Q: The target is a bacterial DinB-like domain-containing protein. What is its binding site like?

A: It combines glycine-rich loops with neighbouring helices, presenting aromatic rings, charged side chains and a histidine cluster.

Q: The target sequence is: MPFRLDAVVAALARTPAVLDALLRTLPDEWVDGTEGPGTWSPRQVVAHLVDGERVDWTVRARAILAKETPTFAPYDIGGSVEQATDRPLTAWLDAFADARAENLAWLRSAHLTEVDLERTGIHPTFGLVTLRQLLATWVVHDHGHIVQIARTLARQSRDEVGPWTAFLSVFDG

The starting design, an 81-residue minibinder, is: SLIDRMIEIVKNEEEPFYQKMLLLARHLKNSESPRKEKFANEAGEILQTYIDIKKKGGPSPKDKDTLDVLLILVENLIDLF

This is the structural model for those sequences.
């Protein structure tokens, strides 16, 4: 599907409401459930998404717009995942919605052109990447985590669905 | 180093798990995180567990669930970089 900046912005804007609808009123044992030992719970996924809003997507986007082909700093954002249980899920959901709204306000104000979308940066692992690719990845990253959350929630009921376990492809991995 | 050994083990493999492990090892190699050694040890344990299961000859249904979890663990670690 061809890149469309307006569709990307619209998708990014909807993610907070999707997460809110999936998670806000669920019991803690559901939002802290996992797909297996060491995997992330929905609470941890939302905490991870907050980190991305602070130190990833728009930081790199601004860098690309500020100078010719900057090298992105390598970074490690695992702290919020480990600290996810320090705050209620509602606090993480609110933090994510607020951070996304701020980032989208910036993105809209940037008035990106087709020339801007072709501007480049150097990823420490992937090498040369475009702003277009970064923004598309931001959307797909949201979708991947929505899938991860939904799959994790479904798996909390694996033992309750009886023979339908064989039918439901979410249990197939 | 552990990271270099992981790269050597997986660099010529085409299976999705090994491709994700290669990506993780490359992210770790480029990382300046003070937690780099911790994550490298976690990645090494994940890789070793995967290899050990594959050597059993034909995974059981429980082994399939474990292999699925190992892939999720690798994907989560990649996403920290």
């Amino acid at each position: 599907m061809p890149f469309r900046l307006d569709a990307v912005v619209a998708a990014l804007a909807r993610t907070p409401a999707v997460l809110d609808a999936l998670l806000r009123t669920l019991p803690d044992e559901w939002v802290d459930g996992t797909e297996g030992p060491g995997t992330w719970s929905p609470r941890q996924v939302v905490a991870h998404l907050v980190d991305g809003e602070r130190v990833d997507w728009t930081v790199r986007a601004r860098a690309i717009l500020a100078k010719e082909t900057p090298t992105f700093a390598p970074y490690d954002i695992g702290g919020s995942v480990e600290q996810a249980t320090d705050r209620p899920l509602t606090a993480w959901l609110d933090a994510f919605a607020d951070a996304r709204a701020e980032n989208l306000a910036w993105l809209r104000s940037a008035h990106l052109t087709e020339v801007d979308l072709e501007r480049t940066g150097i990823h420490p692992t992937f090498g040369l990447v475009t702003l277009r690719q970064l923004l598309a990845t931001w959307v797909v990253h949201d979708h991947g985590h929505i899938v991860q959350i939904a799959r994790t929630l479904a798996r909390q009921s694996r033992d309750e669905v009886g023979p339908w376990t064989a039918f439901l492809s979410v249990f197939d991995g | 180093s552990l990271i270099d050994r992981m790269i050597e083990i997986v660099k010529n493999e085409e299976e999705p798990f090994y491709q994700k492990m290669l990506l993780l090892a490359r992210h770790l190699k480029n990382s300046e995180s003070p937690r780099k050694e911790k994550f490298a040890n976690e990645a090494g344990e994940i890789l070793q567990t995967y290899i050990d299961i594959k050597k059993k000859g034909g995974p059981s249904p429980k082994d399939k669930d474990t292999l699925d979890v190992l892939l999720i663990l690798v994907e989560n670690l990649i996403d920290l970089f």

How are mutations to this binder judged?

A: All structures and effects here are computed, not measured, so real binding may differ.

Q: The first variant is F39Y, in helix 3, where the phenylalanine grazes target D76. What happens?

A: It is predicted to strengthen binding and becomes the current lead. The tyrosine only brushes target E82, so the contacts do not explain the gain.

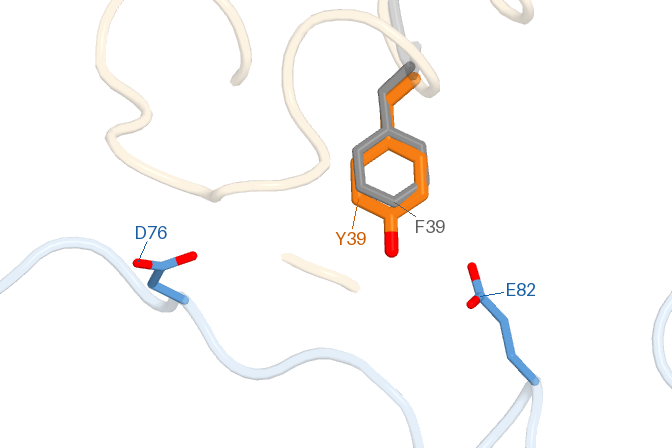
F39Y near target D76 and E82, with the old side chain gray, the new one orange and target residues blue. These views use one predicted model apiece and draw its polar contacts as dashes; the text counts only contacts that most of the models share.

Q: What about L23R, in helix 2? The leucine rests against target F126.

A: Predicted binding weakens greatly, and the model cannot place the binder reliably. A charged side chain probably suits this hydrophobic contact poorly, so leucine stays.

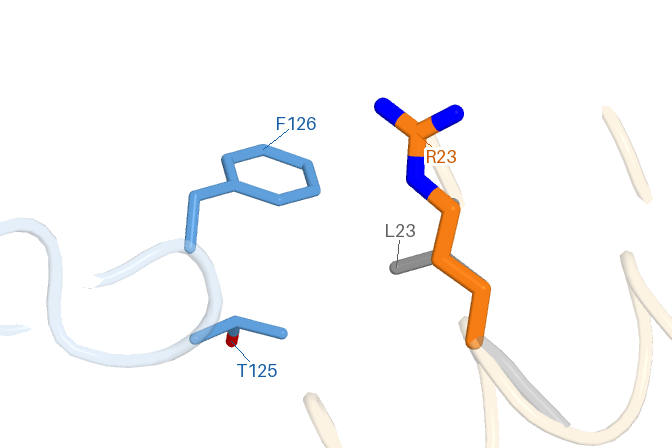
L23R, overlaid on the earlier design's pose, beside target T125 and F126.

Q: And R26M/N76S/F81I? Binder N76, in helix 4, lies against target W40 and hydrogen-bonds to Q148. Binder R26 skims target T125, and the terminal F81 skims target R60, Y75 and H123.

A: Together they are predicted to weaken binding sharply and are dropped. Serine keeps the contact with target W40 but loses Q148, while methionine still skims T125 and isoleucine only Y75. Elsewhere, binder K64 gains a hydrogen bond to the target D172 backbone, and binder N30 loses one to target T125. The missing Q148 bond is a plausible cause, but no mutation is isolated.

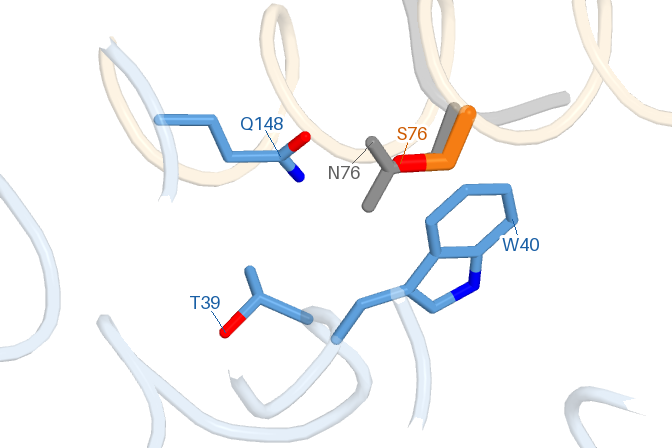
N76S with target T39, W40 and Q148.

Q: Binder R35, in a loop, forms a salt bridge with target E82. What does R35A do?

A: It weakens predicted binding, so arginine is retained. Alanine makes no lasting contact, and binder D68 also leaves target G173. Losing the charge pair is the likely cost.

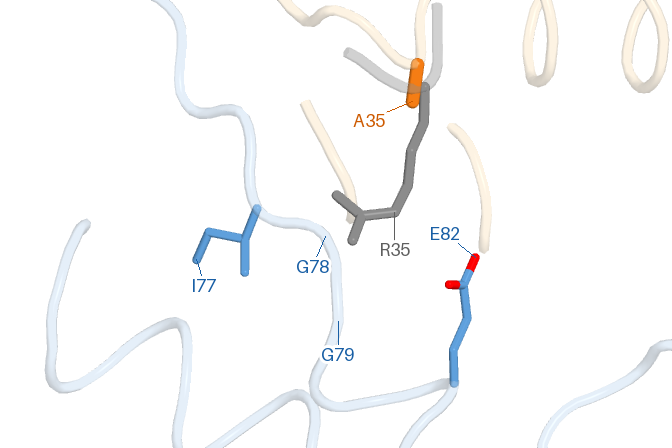
R35A with target I77, G78, G79 and E82.

Q: How does L71R fare? This helix 4 leucine has no stable contact with the target.

A: Binding is predicted to stay about the same, and the current lead stands. Arginine finds no steady partner either, which may explain the tolerance, although binder N30 loses its bond to target T125 and binder D68 its contact with target G173.

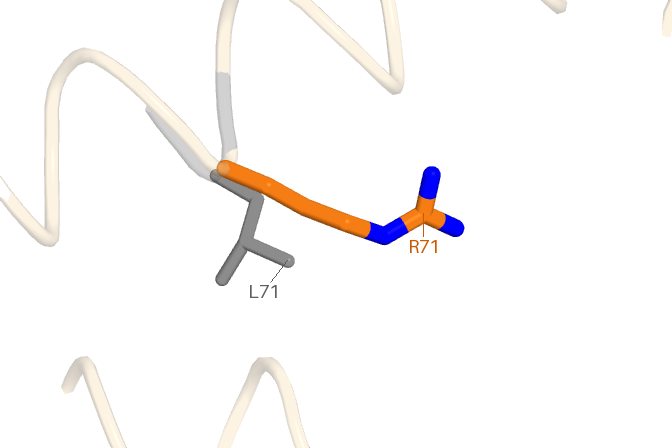
L71R, with no target residue near enough to draw.

Q: What about N76V alone, replacing the asparagine that meets target W40 and Q148?

A: It is predicted to weaken binding severely, leaving no dependable bound arrangement. Asparagine stays. Valine has no amide to bond with target Q148, and its branched shape may fit poorly.

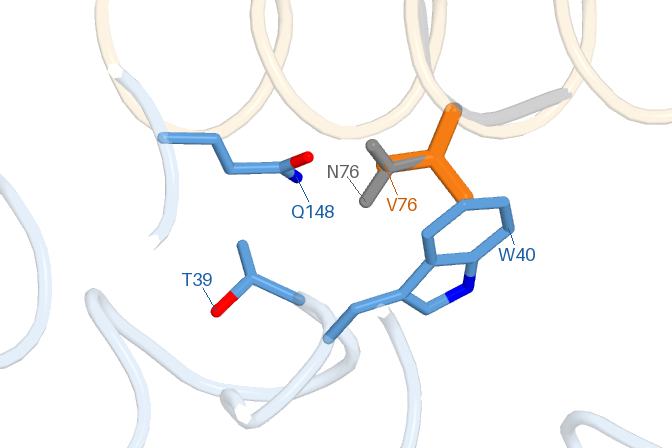
N76V, overlaid on the earlier design's pose, with target T39, W40 and Q148.

Q: Binder L73, in helix 4, sits against target G38 and T39. What comes of L73K?

A: Predicted binding hardly changes, and the mutation is not kept. Lysine touches only target G38, its hydrocarbon stem perhaps standing in for leucine.

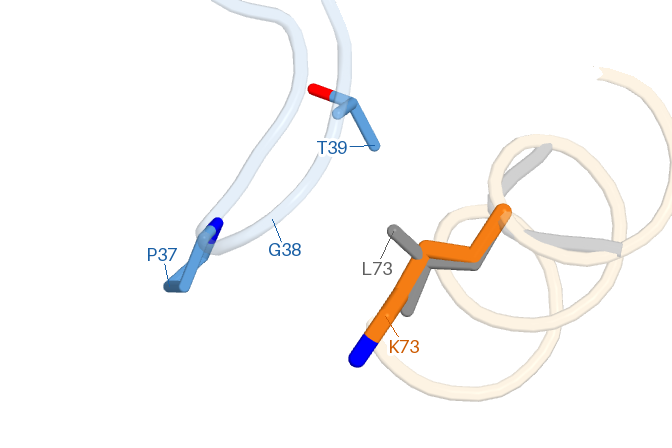
L73K beside target P37, G38 and T39.

Q: And L80E, at the end of helix 4, where leucine leans on target W40?

A: The prediction is much weaker binding, with no reliable placement, so leucine remains. Putting a carboxylate against the tryptophan probably costs both hydration and hydrophobic contact.

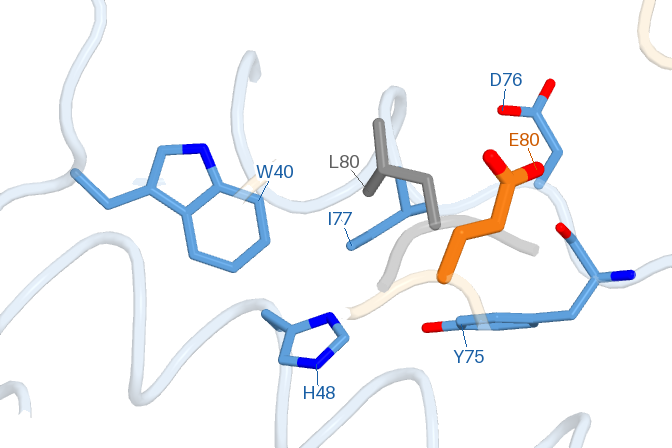
L80E with target W40, H48, Y75, D76 and I77.

Q: What about N30V/L71R/L73R? Binder N30, in helix 2, contacts target P124 and hydrogen-bonds to its backbone and to T125. Binder L71 has no steady partner, and L73 meets target G38 and T39.

A: This variant is predicted to strengthen binding, and all three mutations join F39Y in the current lead. Valine sits on target P124 without the hydrogen bonds, binder R71 grazes target G173, and binder R73 rests on target G38. Binder D68 loses its packing against target G173. Valine may suit the nonpolar proline ring, and the arginines the site's acidic residues, but none can be credited separately.

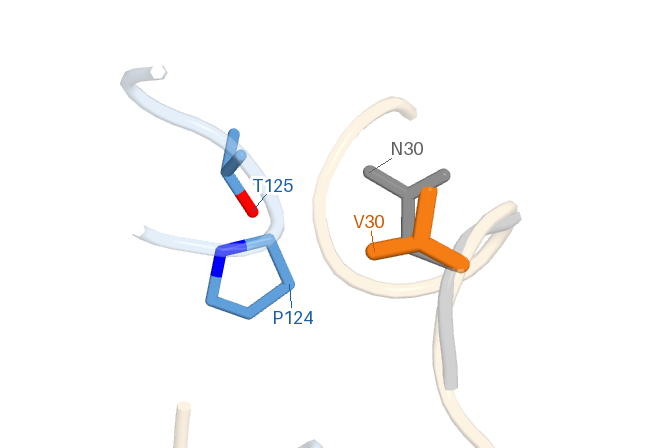
N30V beside target P124 and T125.

Q: Binder R26, in helix 2, now touches target T125 and hydrogen-bonds to its backbone. What does R26T do?

A: It leaves predicted binding much the same and is not adopted. Threonine keeps the contact without the bond, while binder Y39 gains packing and a hydrogen bond with target D76. The arginine's bond seems dispensable.

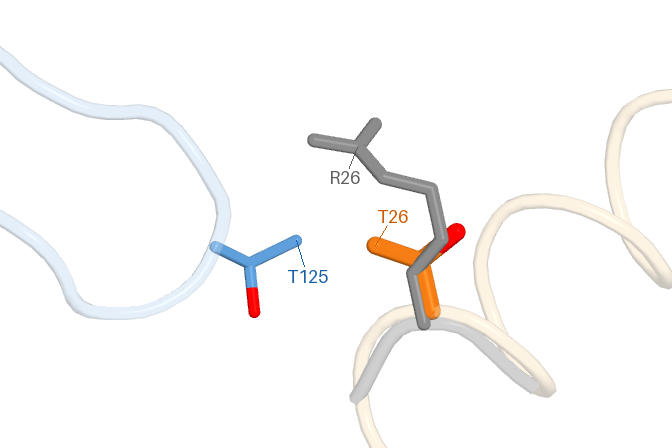
R26T beside target T125.

Q: And V69Y/N76W/F81I? Binder V69, in helix 4, lies on target G36, binder N76 engages target W40 and Q148, and binder F81 brushes target Y75 and H123.

A: Binding is predicted to weaken greatly, with no trustworthy complex, and the variant is discarded. Tryptophan may crowd the asparagine's niche, consistent with the other losses at that position, though the accompanying mutations could contribute.

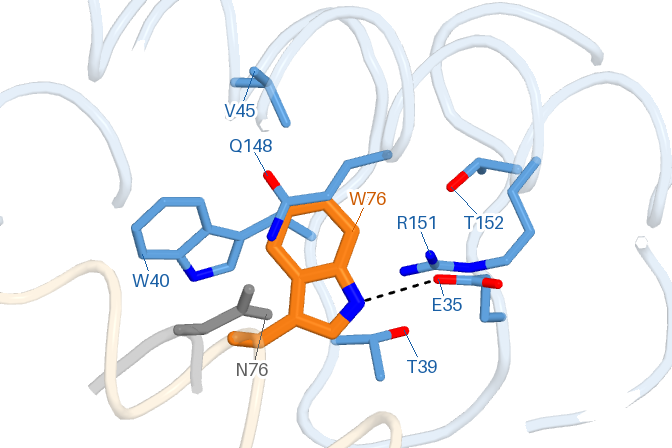
N76W among target residues including T39, W40, Q148 and R151.

Q: Binder D68, in helix 4, only skims target D172 and G173. How does D68V compare?

A: The prediction is essentially unchanged, so aspartate stays. Valine settles against target D172, and binder Y39 again bonds to target D76, apparently with little net benefit.

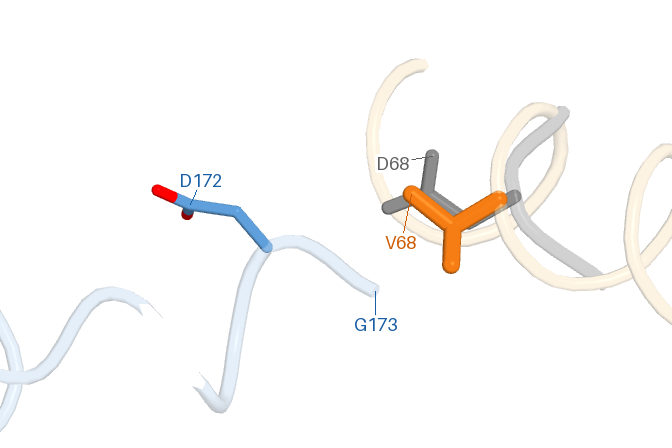
D68V with target D172 and G173.

Q: What about R71P, where the arginine grazes target G173?

A: Expected binding holds about level, and the current lead is unchanged. Proline makes no persistent contact. It usually disrupts helices, and the contacts do not explain why helix 4 tolerates it.

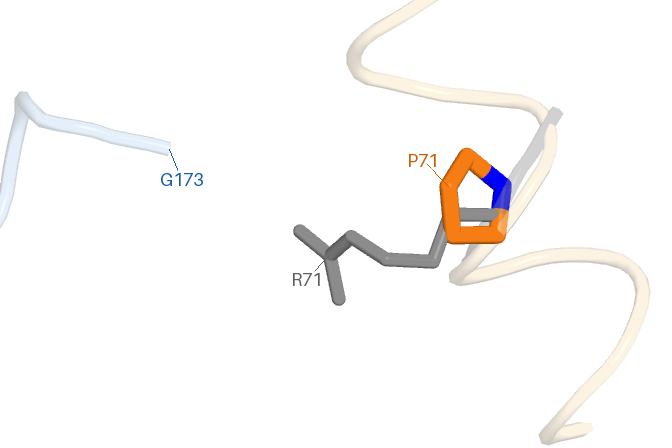
R71P near target G173.

Q: Binder L80 now rests against target W40 and I77. What happens with L80Y?

A: Binding is predicted to be similar, so leucine is kept. Tyrosine contacts target W40, G78 and V81, its backbone hydrogen-bonds to that of target I77, and binder Y39 bonds to target D76. Unlike glutamate, the ring probably preserves the hydrophobic cover.

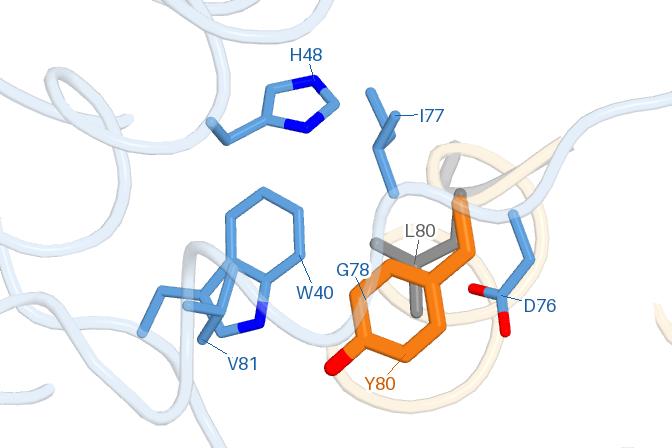
L80Y with target W40, H48, D76, I77, G78 and V81.

Q: And L23I/H27I/D79L? In helix 2, binder L23 and H27 both touch target F126, and H27 also contacts and hydrogen-bonds to target T125. Binder D79, in helix 4, hydrogen-bonds to target H48, H141 and H145.

A: The combination is predicted to weaken binding heavily and is set aside. Binder I23 still reaches target F126, but binder I27 keeps only its packing with target T125, and leucine merely brushes the histidines. New contacts from binder Y39 and F81 to target D76 do not compensate. Losing the carboxylate's network is a likely cause, though its share cannot be separated.

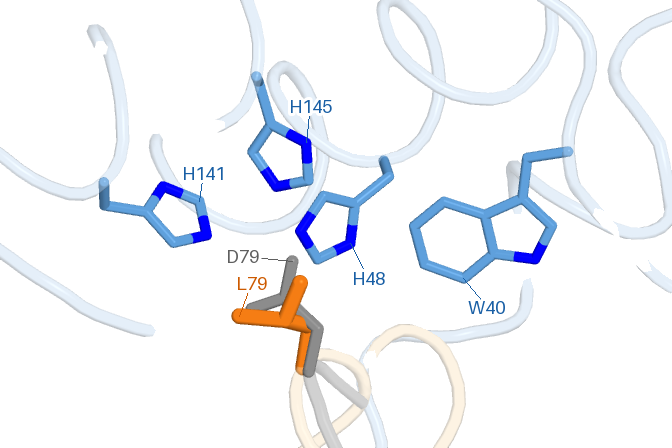
D79L with target W40, H48, H141 and H145.

Q: Binder I72, in helix 4, lies against target E35 and T39. What does I72Y do?

A: It has little effect on predicted binding and is not carried forward. Tyrosine keeps both contacts and adds packing and a hydrogen bond with target R151, while binder Y39 bonds to target D76. These bonds may simply replace ones made with water.

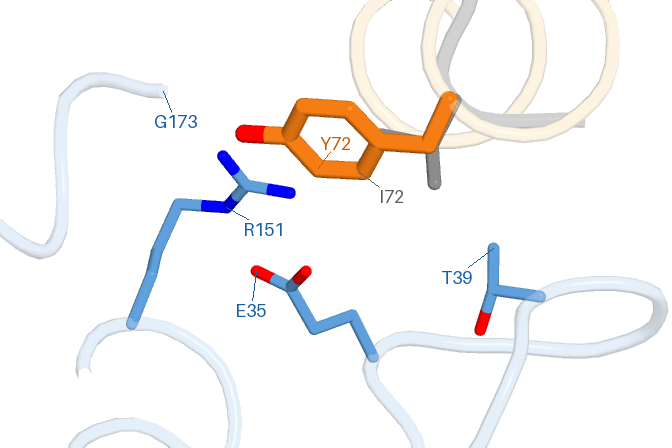
I72Y with target E35, T39, R151 and G173.

Q: What about D68R, replacing the aspartate that skims target D172 and G173?

A: It is predicted to strengthen binding and enters the current lead. Arginine hydrogen-bonds to the backbone of target E35 and rests on G173, despite approaching the target's positively charged R155. Since valine changes little here, the gain probably comes from arginine's reach and charge more than from removing the acid.

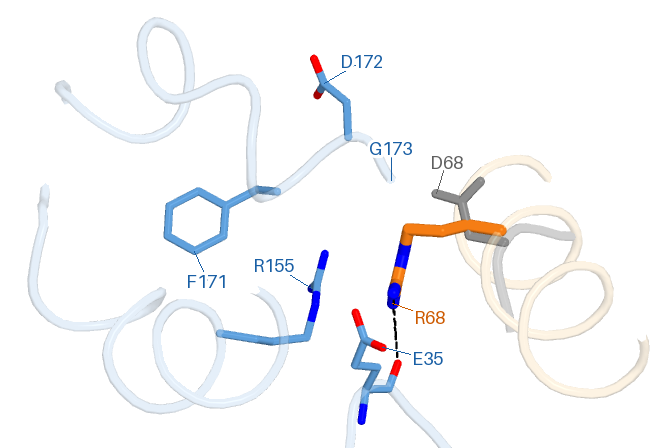
D68R with target E35, R155, F171, D172 and G173.

Q: Which design is best overall?

A: The one carrying N30V/F39Y/D68R/L71R/L73R, which has a confidently modelled interface and is predicted to bind far more strongly than the start. Its sequence is: SLIDRMIEIVKNEEEPFYQKMLLLARHLKVSESPRKEKYANEAGEILQTYIDIKKKGGPSPKDKDTLRVLRIRVENLIDLF

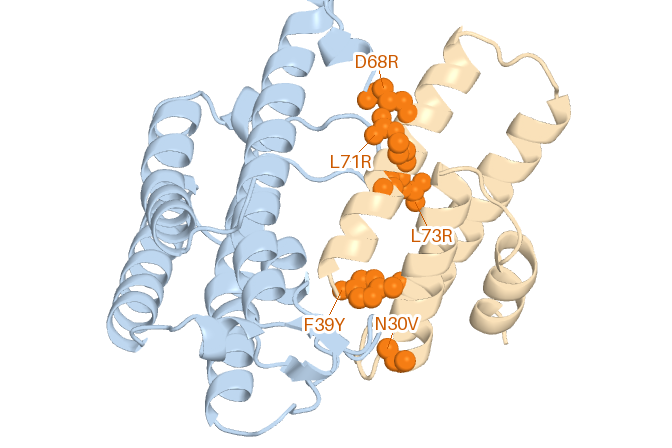
The whole final complex, with the target pale blue, the binder pale orange and side chains that differ from the start as orange spheres.

Q: What does this target want from a binder?

A: The predictions favor a helix 4 that mixes polar and hydrophobic anchors: asparagine at 76 for target W40 and Q148, leucine or tyrosine at 80 for target W40, and arginine at 68 for the target E35 backbone. Elsewhere on the binder they favor leucine at 23 against target F126, with arginine at 35 and tyrosine at 39 facing the target's acidic D76 and E82 patch.

Combined mutations give less direct support for keeping binder D79 at the target histidines and binder H27 at target T125, and for valine at 30 alongside arginines at 71 and 73. Binder positions 26 and 71 to 73 tolerate the single mutations tried, and extra contacts alone need not help. The predictions argue against putting charge into the hydrophobic contacts at binder positions 23 and 80, removing the salt bridge at 35, or replacing the asparagine at 76.